The starting design is a nanobody modelled against S-adenosylmethionine decarboxylase, with its three CDR loops resting on a helix and the strand that follows it.

Target sequence: MKDLAPKIYRQRLIVEGKCNHPITNNQIKEYLKKLSSVLNMKTLIDPVTHKSDKYGWAGWIHWESSGCHFYAWDKPFPFFSSDIYTCKKFDIDTAIKFTNEFFRAKEIVFKSV

Starting nanobody: QVQLVESGGGLVQAGGSLRLSCAASGRTSEIILTGWFRQAQGKEREFVATIIRFLGETYYTNSVKGRFTISRDDATNTVYLQMNSLKPEDTAIYYCAATGRYSPDLPREPSLYDYWGQGTQVTVSS

A model of the two together, with the target as the first chain:
Amino acid sequence: MKDLAPKIYRQRLIVEGKCNHPITNNQIKEYLKKLSSVLNMKTLIDPVTHKSDKYGWAGWIHWESSGCHFYAWDKPFPFFSSDIYTCKKFDIDTAIKFTNEFFRAKEIVFKSV
Amino acid sequence: QVQLVESGGGLVQAGGSLRLSCAASGRTSEIILTGWFRQAQGKEREFVATIIRFLGETYYTNSVKGRFTISRDDATNTVYLQMNSLKPEDTAIYYCAATGRYSPDLPREPSLYDYWGQGTQVTVSS
């Protein structure tokens, strides 16, 4: 990807995983709130979640420095995608470790930009 | 699109030591596991050791615990296998392997690893 603004700090991380059990609304809210503390992000809007009959759970938290979008599916198997985008530097390994431990993921992958 | 290059193999007397190196290049930023497998003549490839990026944890096969140490140098994208107190049964081709997938149940499985080196021969004389 061509960087049109190399002096504007941007950091993106996608962490995805398979789980043994469906992810609940309360887990999504707890995850997003704890992720803020783990990454030292100041929360401006507490976690918002929504369930779609077609797509599953969606979650979002707004930080001073951007935020995290989270999606969870039950079909064809329990699966999550955590999409972190910030204007503030954060430790990728800390985010992956926390996400893995919180959901006790069966299998986990990541991509950083 | 990860390339792994092993080095450090050779001939050593029983009780001796060797350090294997695995230099990674290419799209290494997404790698979670880097480890070592070995294959003795006439046998199947077996797990030796692996190191997990974001946990800093290591796994070893039982026959090498206390003798082998796996470590990682992030600055050079290099994983090392320090092999001490070598025995003739450690004789094998040692392969470096890496993957961007982590499964706590399967870190020892060859099928989890997407990238493989060419291998380096370790021979331990009695």
């Amino acid at each position: 990807m061509k960087d049109l603004a190399p002096k504007i700090y941007r950091q993106r991380l996608i962490v995805e995983g398979k789980c043994n059990h469906p992810i609940t609304n309360n887990q999504i809210k707890e995850y997003l709130k704890k992720l803020s503390s783990v990454l030292n992000m100041k929360t401006l809007i507490d976690p918002v979640t929504h369930k779609s009959d077609k797509y599953g759970w969606a979650g979002w938290i707004h930080w001073e420095s951007s935020g995290c979008h989270f999606y969870a599916w039950d079909k064809p198997f329990p699966f999550f995608s955590s999409d972190i985008y910030t204007c503030k530097k954060f430790d990728i390994d800390t985010a992956i470790k926390f996400t893995n431990e919180f959901f006790r993921a069966k299998e986990i992958v990541f991509k950083s930009v | 699109q990860v390339q792994l290059v092993e080095s450090g193999g050779g001939l050593v007397q029983a009780g001796g030591s060797l350090r294997l190196s695995c230099a990674a290049s290419g799209r290494t930023s997404e790698i979670i596991l880097t480890g070592w497998f070995r294959q003795a003549q006439g046998k199947e490839r077996e797990f030796v050791a692996t190191i997990i990026r974001f946990l800093g944890e290591t796994y070893y096969t039982n026959s090498v615990k206390g003798r082998f140490t796996i470590s990682r140098d992030d600055a050079t994208n290099t994983v090392y296998l320090q092999m001490n107190s070598l025995k003739p049964e450690d004789t094998a081709i040692y392969y470096c392997a890496a993957t961007g997938r982590y499964s706590p149940d399967l870190p020892r499985e060859p099928s989890l690893y997407d990238y493989w080196g060419q291998g380096t021969q370790v021979t331990v004389s009695s």

Residues are numbered sequentially along each chain, without an antibody scheme. All structures and outcomes here are computed, and none has been measured experimentally.

In CDR1, Glu30 lies against target Lys111, Arg27 brings a like charge near that lysine, and Ile32 touches target Ile108 and Phe110. In CDR2, Arg53 forms a salt bridge with target Asp93 and meets Phe110, Phe54 covers target Asp93, Ile96, Lys97, Asn100 and Ile108, and Leu55 leans on target Lys97. In CDR3, Arg101 pairs with target Glu107 and touches Val109, Tyr102 sits against target Asn100 and Ile108, and Ser103 hydrogen-bonds to the backbone of target Lys106.

For binding to the target, is threonine in place of Glu30 an upgrade or a downgrade? A predicted downgrade. The glutamate rests against target Lys111, whereas the variant cannot be placed reliably. Threonine is shorter and neutral, so it may fail to offset the positive charges of that lysine and binder Arg27. The starting design remains the current lead.

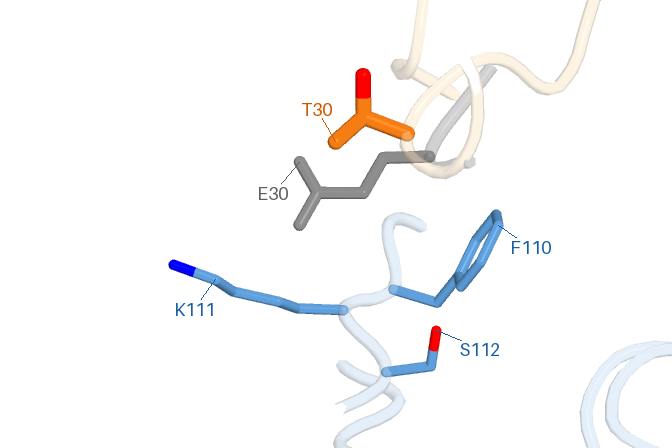
Threonine in place of Glu30, laid onto the earlier pose, with the old side chain gray, the new one orange, and target Phe110, Lys111 and Ser112 blue. Here and below, any dashes link polar atoms that lie close in one sampled model; the description keeps to bonds found in a majority of the models.

Do phenylalanine in place of Gly100 and isoleucine in place of Ser103 together favour binding or disfavour it? They favour it, by prediction. Binder position 103 trades its hydrogen bond to target Lys106 for packing against Glu107, whose side-chain carbons can accommodate a nonpolar neighbour. Binder position 100 only grazes target Ile108 and Val109, before and after. Neither substitution can be credited alone, and both are carried forward.

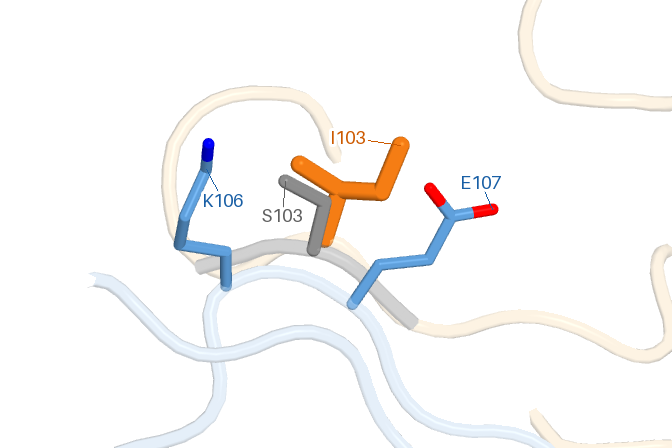
Isoleucine in place of Ser103, beside target Lys106 and Glu107.

What would you expect from threonine in place of Ser29? Expect roughly unchanged binding. Either small hydroxyl-bearing residue just brushes target Phe110 from CDR1, so the added methyl group probably has little to engage. Serine stays.

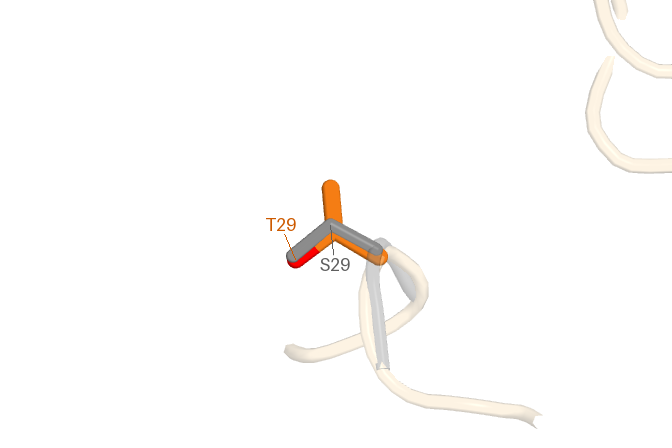
Threonine in place of Ser29, with no target residue near enough to draw.

Is isoleucine in place of the new Phe100 an upgrade or a downgrade? A downgrade, as modelled. Both residues make only glancing contact with target Ile108 and Val109, so the contacts do not explain the difference. The current lead keeps phenylalanine.

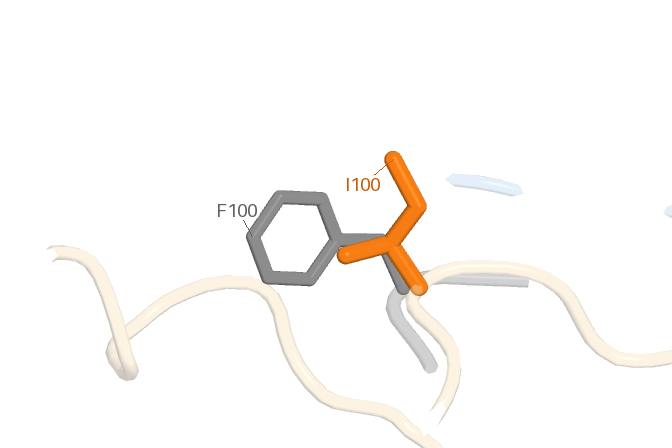
Isoleucine in place of Phe100, with no target residue within drawing range.

Does tyrosine in place of Phe54 favour binding or disfavour it? It is predicted to disfavour it strongly. The phenylalanine lies on the target helix among Asp93, Ile96, Lys97 and Asn100, and the variant has no dependable binding pose. Tyrosine adds only a hydroxyl, which suggests that the site lacks room or a hydrogen-bond partner for it. Phe54 stays.

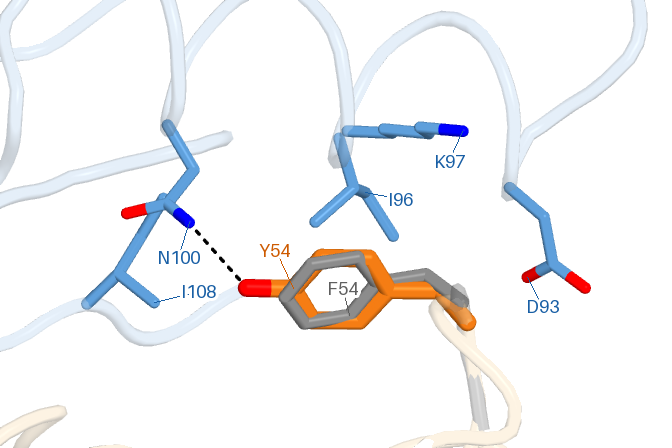
Tyrosine in place of Phe54, among target Asp93, Ile96, Lys97, Asn100 and Ile108.

What would you expect with arginine in place of Tyr102? Expect much weaker binding. In the current lead, the tyrosine packs against target Ile108 and their backbones share a hydrogen bond. With arginine, the nanobody's placement becomes uncertain. A flexible, charged chain is plausibly a poor substitute for a ring on this nonpolar surface, and it is not adopted.

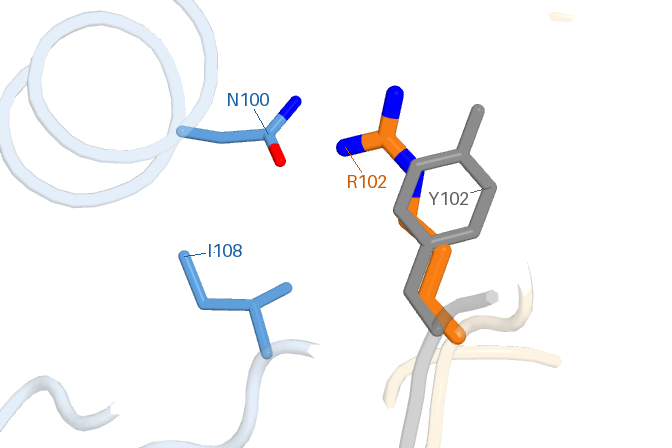
Arginine in place of Tyr102, overlaid on the earlier pose near target Asn100 and Ile108.

Is leucine in place of the binder's Pro107 an upgrade or a downgrade? A computed upgrade. Neither residue holds a steady contact with the target, and the salt bridge from binder Arg101 to target Glu107 is lost, so the contacts do not account for the gain. Removing proline's backbone constraint may let CDR3 settle differently. Leu107 joins the current lead.

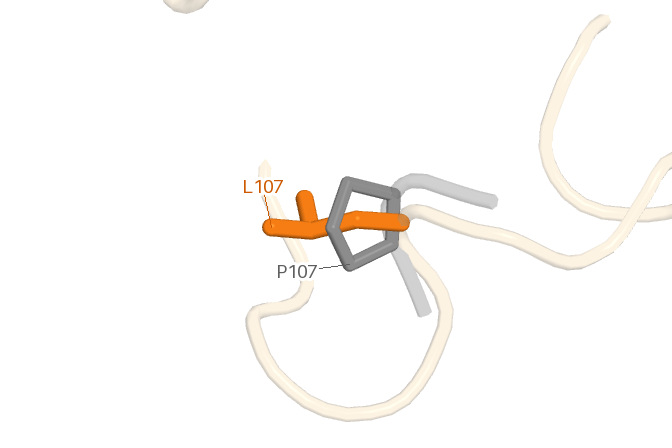
Leucine in place of Pro107, with no target residue close enough to show.

Do tyrosine in place of Ile32 and serine in place of Arg101 favour binding or disfavour it? The pair is predicted to disfavour it heavily. Ile32 sits against target Ile108 and Phe110, while Arg101 now only skims target Glu107, Ile108 and Val109. No trustworthy pose emerges for the variant. Crowding by the ring or loss of the charge could be responsible, but the two cannot be separated here. Neither is kept.

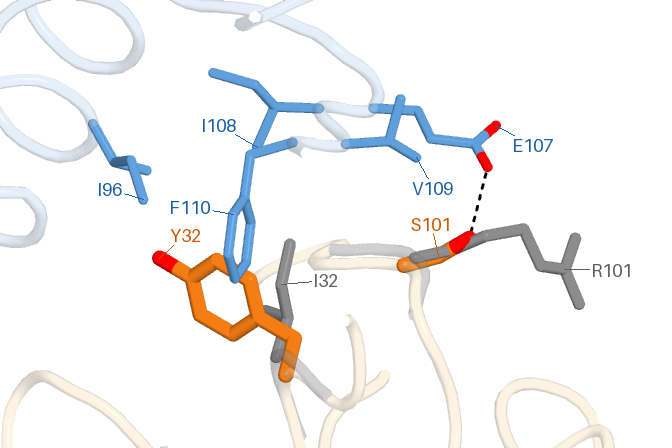
Tyrosine in place of Ile32 and serine in place of Arg101, with target Ile96 and Glu107 through Phe110.

What would you expect from asparagine in place of Leu55 together with tyrosine in place of Arg101? Expect far weaker binding. Asparagine still touches target Lys97, as leucine does, and tyrosine turns a marginal contact into packing against target Val109. These contacts do not explain the loss or assign it to either substitution. The current lead stands.

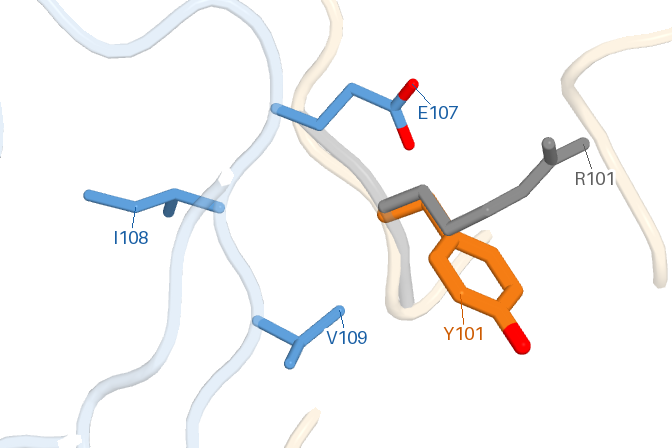
Tyrosine in place of Arg101, beside target Glu107, Ile108 and Val109.

Is valine in place of Ile103 an upgrade or a downgrade? Neither; the prediction is a sideways move. Both branched, nonpolar residues lie against target Glu107, suggesting that isoleucine's extra carbon matters little. Binder Arg101 regains its salt bridge to that glutamate without a net benefit. Isoleucine stays.

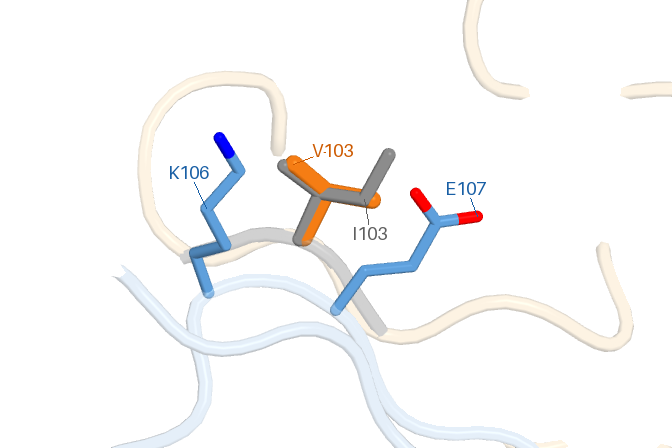
Valine in place of Ile103, beside target Lys106 and Glu107.

With Leu107 now in the binder, does arginine in place of Tyr102 favour binding or disfavour it? It again disfavours it sharply in the model. Here the tyrosine touches target Asn100 as well as Ile108 and keeps its backbone hydrogen bond, while the variant has no reliable pose. Arginine could form the same backbone bond in principle, so the ring may be what holds this segment in position. Tyr102 is retained.

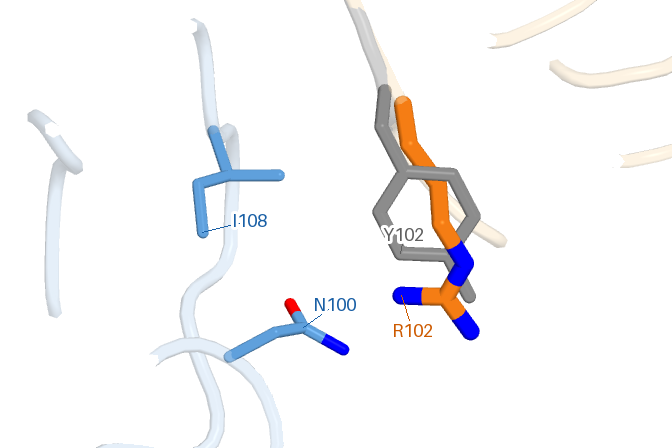
Arginine in place of Tyr102, with target Asn100 and Ile108.

What would you expect with valine in place of Leu33? Expect about the same binding. Neither side chain at this CDR1 position consistently reaches the target, and the nanobody appears to tolerate the smaller one. Leucine stays.

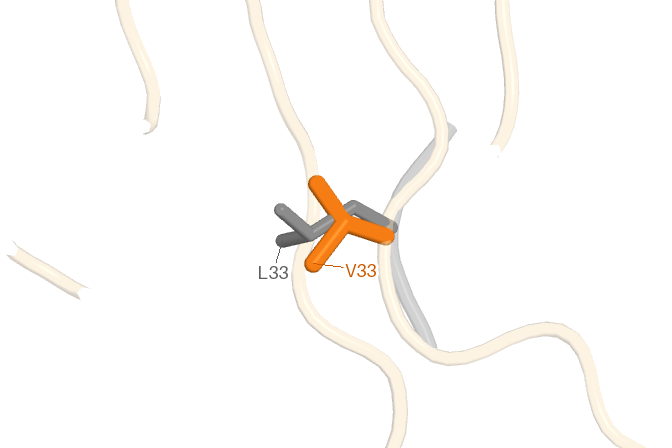
Valine in place of Leu33, with no target residue near enough to appear.

Is glycine in place of Phe54 an upgrade or a downgrade? A large predicted downgrade. Glycine removes the ring that spans target Asp93, Ile96, Lys97 and Asn100, and the model no longer settles on a pose. Lost packing is the likely cause, perhaps compounded by a looser loop. The current lead is unchanged.

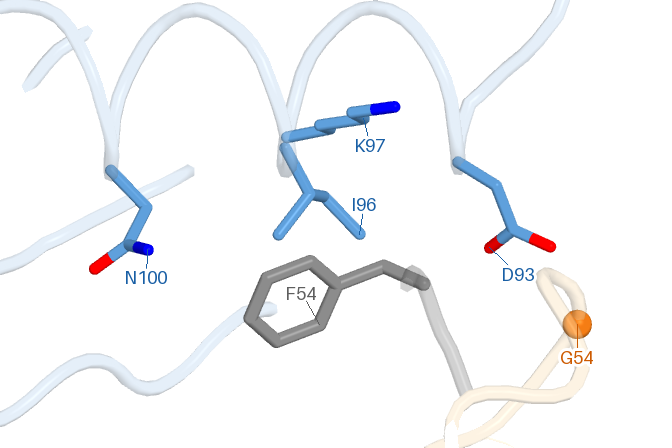
Glycine in place of Phe54, laid onto the earlier pose by target Asp93, Ile96, Lys97 and Asn100.

Does asparagine in place of Ile32 favour binding or disfavour it? It disfavours it, as computed. Contact with target Phe110 persists, but packing against target Ile108 gives way to a hydrogen bond with its backbone. That bond may not repay the cost of stripping water from an amide in nonpolar surroundings. Asparagine is not kept.

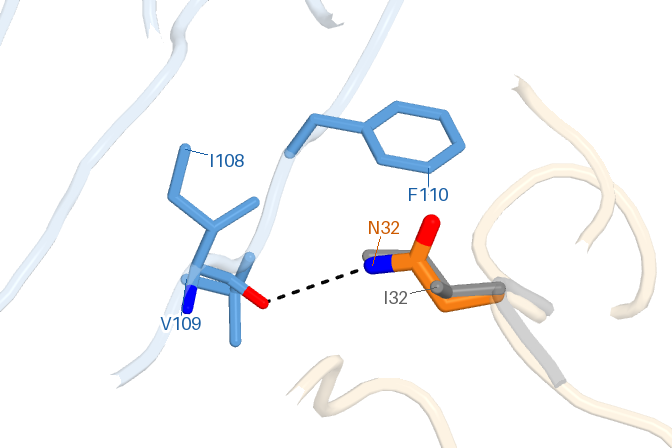
Asparagine in place of Ile32, near target Ile108, Val109 and Phe110.

What would you expect from asparagine in place of Arg101? Expect much weaker binding. The arginine only brushes target Glu107, Ile108 and Val109, and asparagine gains a hydrogen bond to the glutamate, so the contacts alone do not explain this. Arginine's positive charge may attract that glutamate even without a steady salt bridge. Arg101 stays.

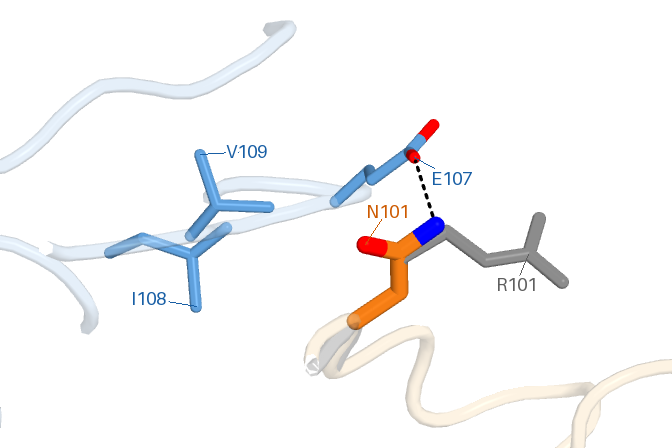
Asparagine in place of Arg101, near target Glu107, Ile108 and Val109.

Is tyrosine in place of Arg53 an upgrade or a downgrade? Neither, by prediction. The salt bridge to target Asp93 and the packing against Phe110 give way to a faint touch on Asp93, and binder Ile32 loses its contact with target Ile108. The contacts leave the even outcome unexplained, though salt bridges open to water often contribute little. Arginine is retained.

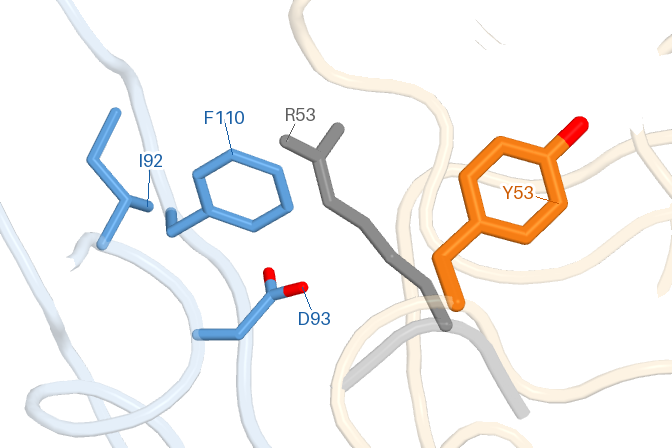
Tyrosine in place of Arg53, near target Ile92, Asp93 and Phe110.

Does isoleucine in place of Phe54 favour binding or disfavour it? It is predicted to disfavour it greatly. Isoleucine still meets target Asp93 and Ile96 but no longer reaches Lys97 or Asn100. Nonpolar character alone seems insufficient without the length and flat face of the ring. Phenylalanine stays.

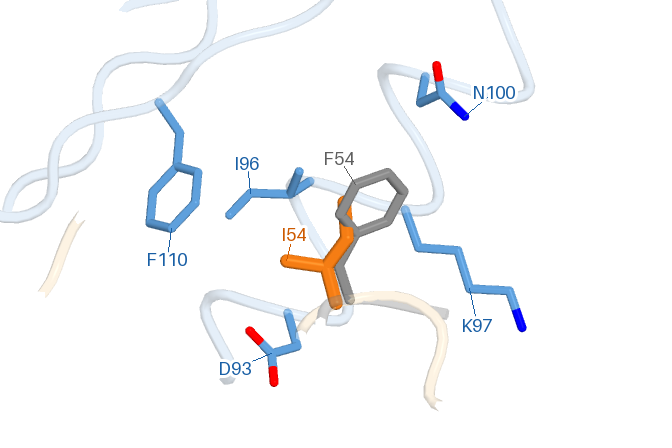
Isoleucine in place of Phe54, among target Asp93, Ile96, Lys97, Asn100 and Phe110.

What would you expect with alanine in place of Ile32? Expect stronger binding, probably. Alanine gives up target Ile108 but still touches Phe110, and binder Phe54 now reaches that target ring too. A smaller side chain may let the two rings meet without the polar cost of asparagine. Ala32 enters the current lead.

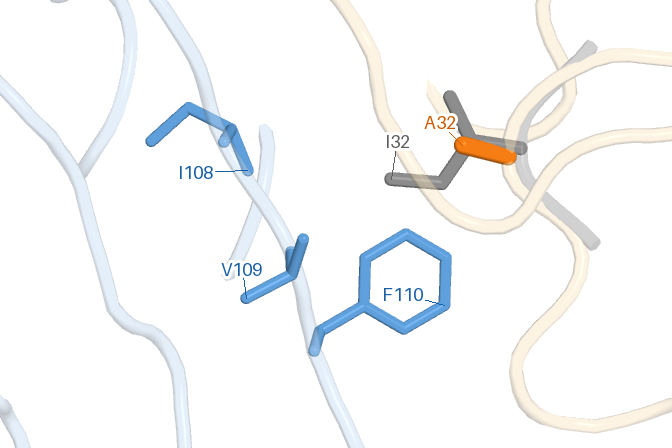
Alanine in place of Ile32, near target Ile108, Val109 and Phe110.

The best design overall carries Ala32, Phe100, Ile103 and Leu107. It is predicted to bind far better than the starting nanobody, and its interface is modelled with confidence.

Final nanobody: QVQLVESGGGLVQAGGSLRLSCAASGRTSEIALTGWFRQAQGKEREFVATIIRFLGETYYTNSVKGRFTISRDDATNTVYLQMNSLKPEDTAIYYCAATFRYIPDLLREPSLYDYWGQGTQVTVSS

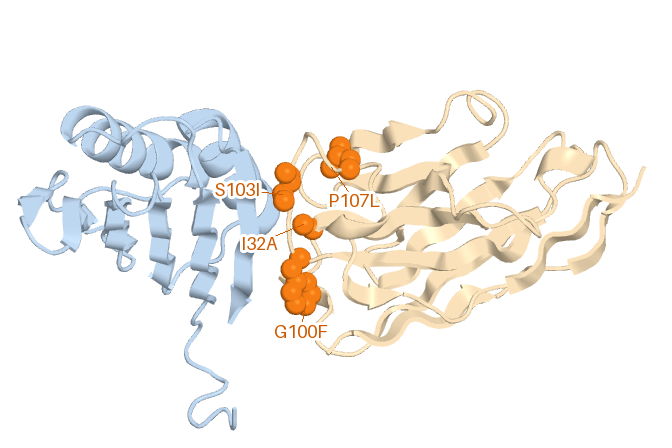
The whole final complex, with the target pale blue, the binder pale orange and the side chains that differ from the start as orange spheres.

Against this target, the predictions favour an interface carried by two aromatic binder residues: Phe54 on the target's helix and Phe110, and Tyr102 against target Asn100 and Ile108, with a backbone hydrogen bond to the strand. Around them, they favour small, nonpolar alanine at binder position 32, glutamate at 30 beside target Lys111, arginine at 101 near target Glu107, and isoleucine or valine at 103. Binder Phe100 and Leu107 are also preferred, although they make little or no contact. The substitutions tried at binder positions 29, 33 and 53 make little difference.

The predictions argue against tyrosine, isoleucine or glycine at binder position 54, arginine at 102, asparagine at 32 or 101, threonine at 30 and isoleucine at 100. The two asparagine variants at 32 and 101 add a caution: each gains a hydrogen bond to the target strand and is still predicted to bind less well.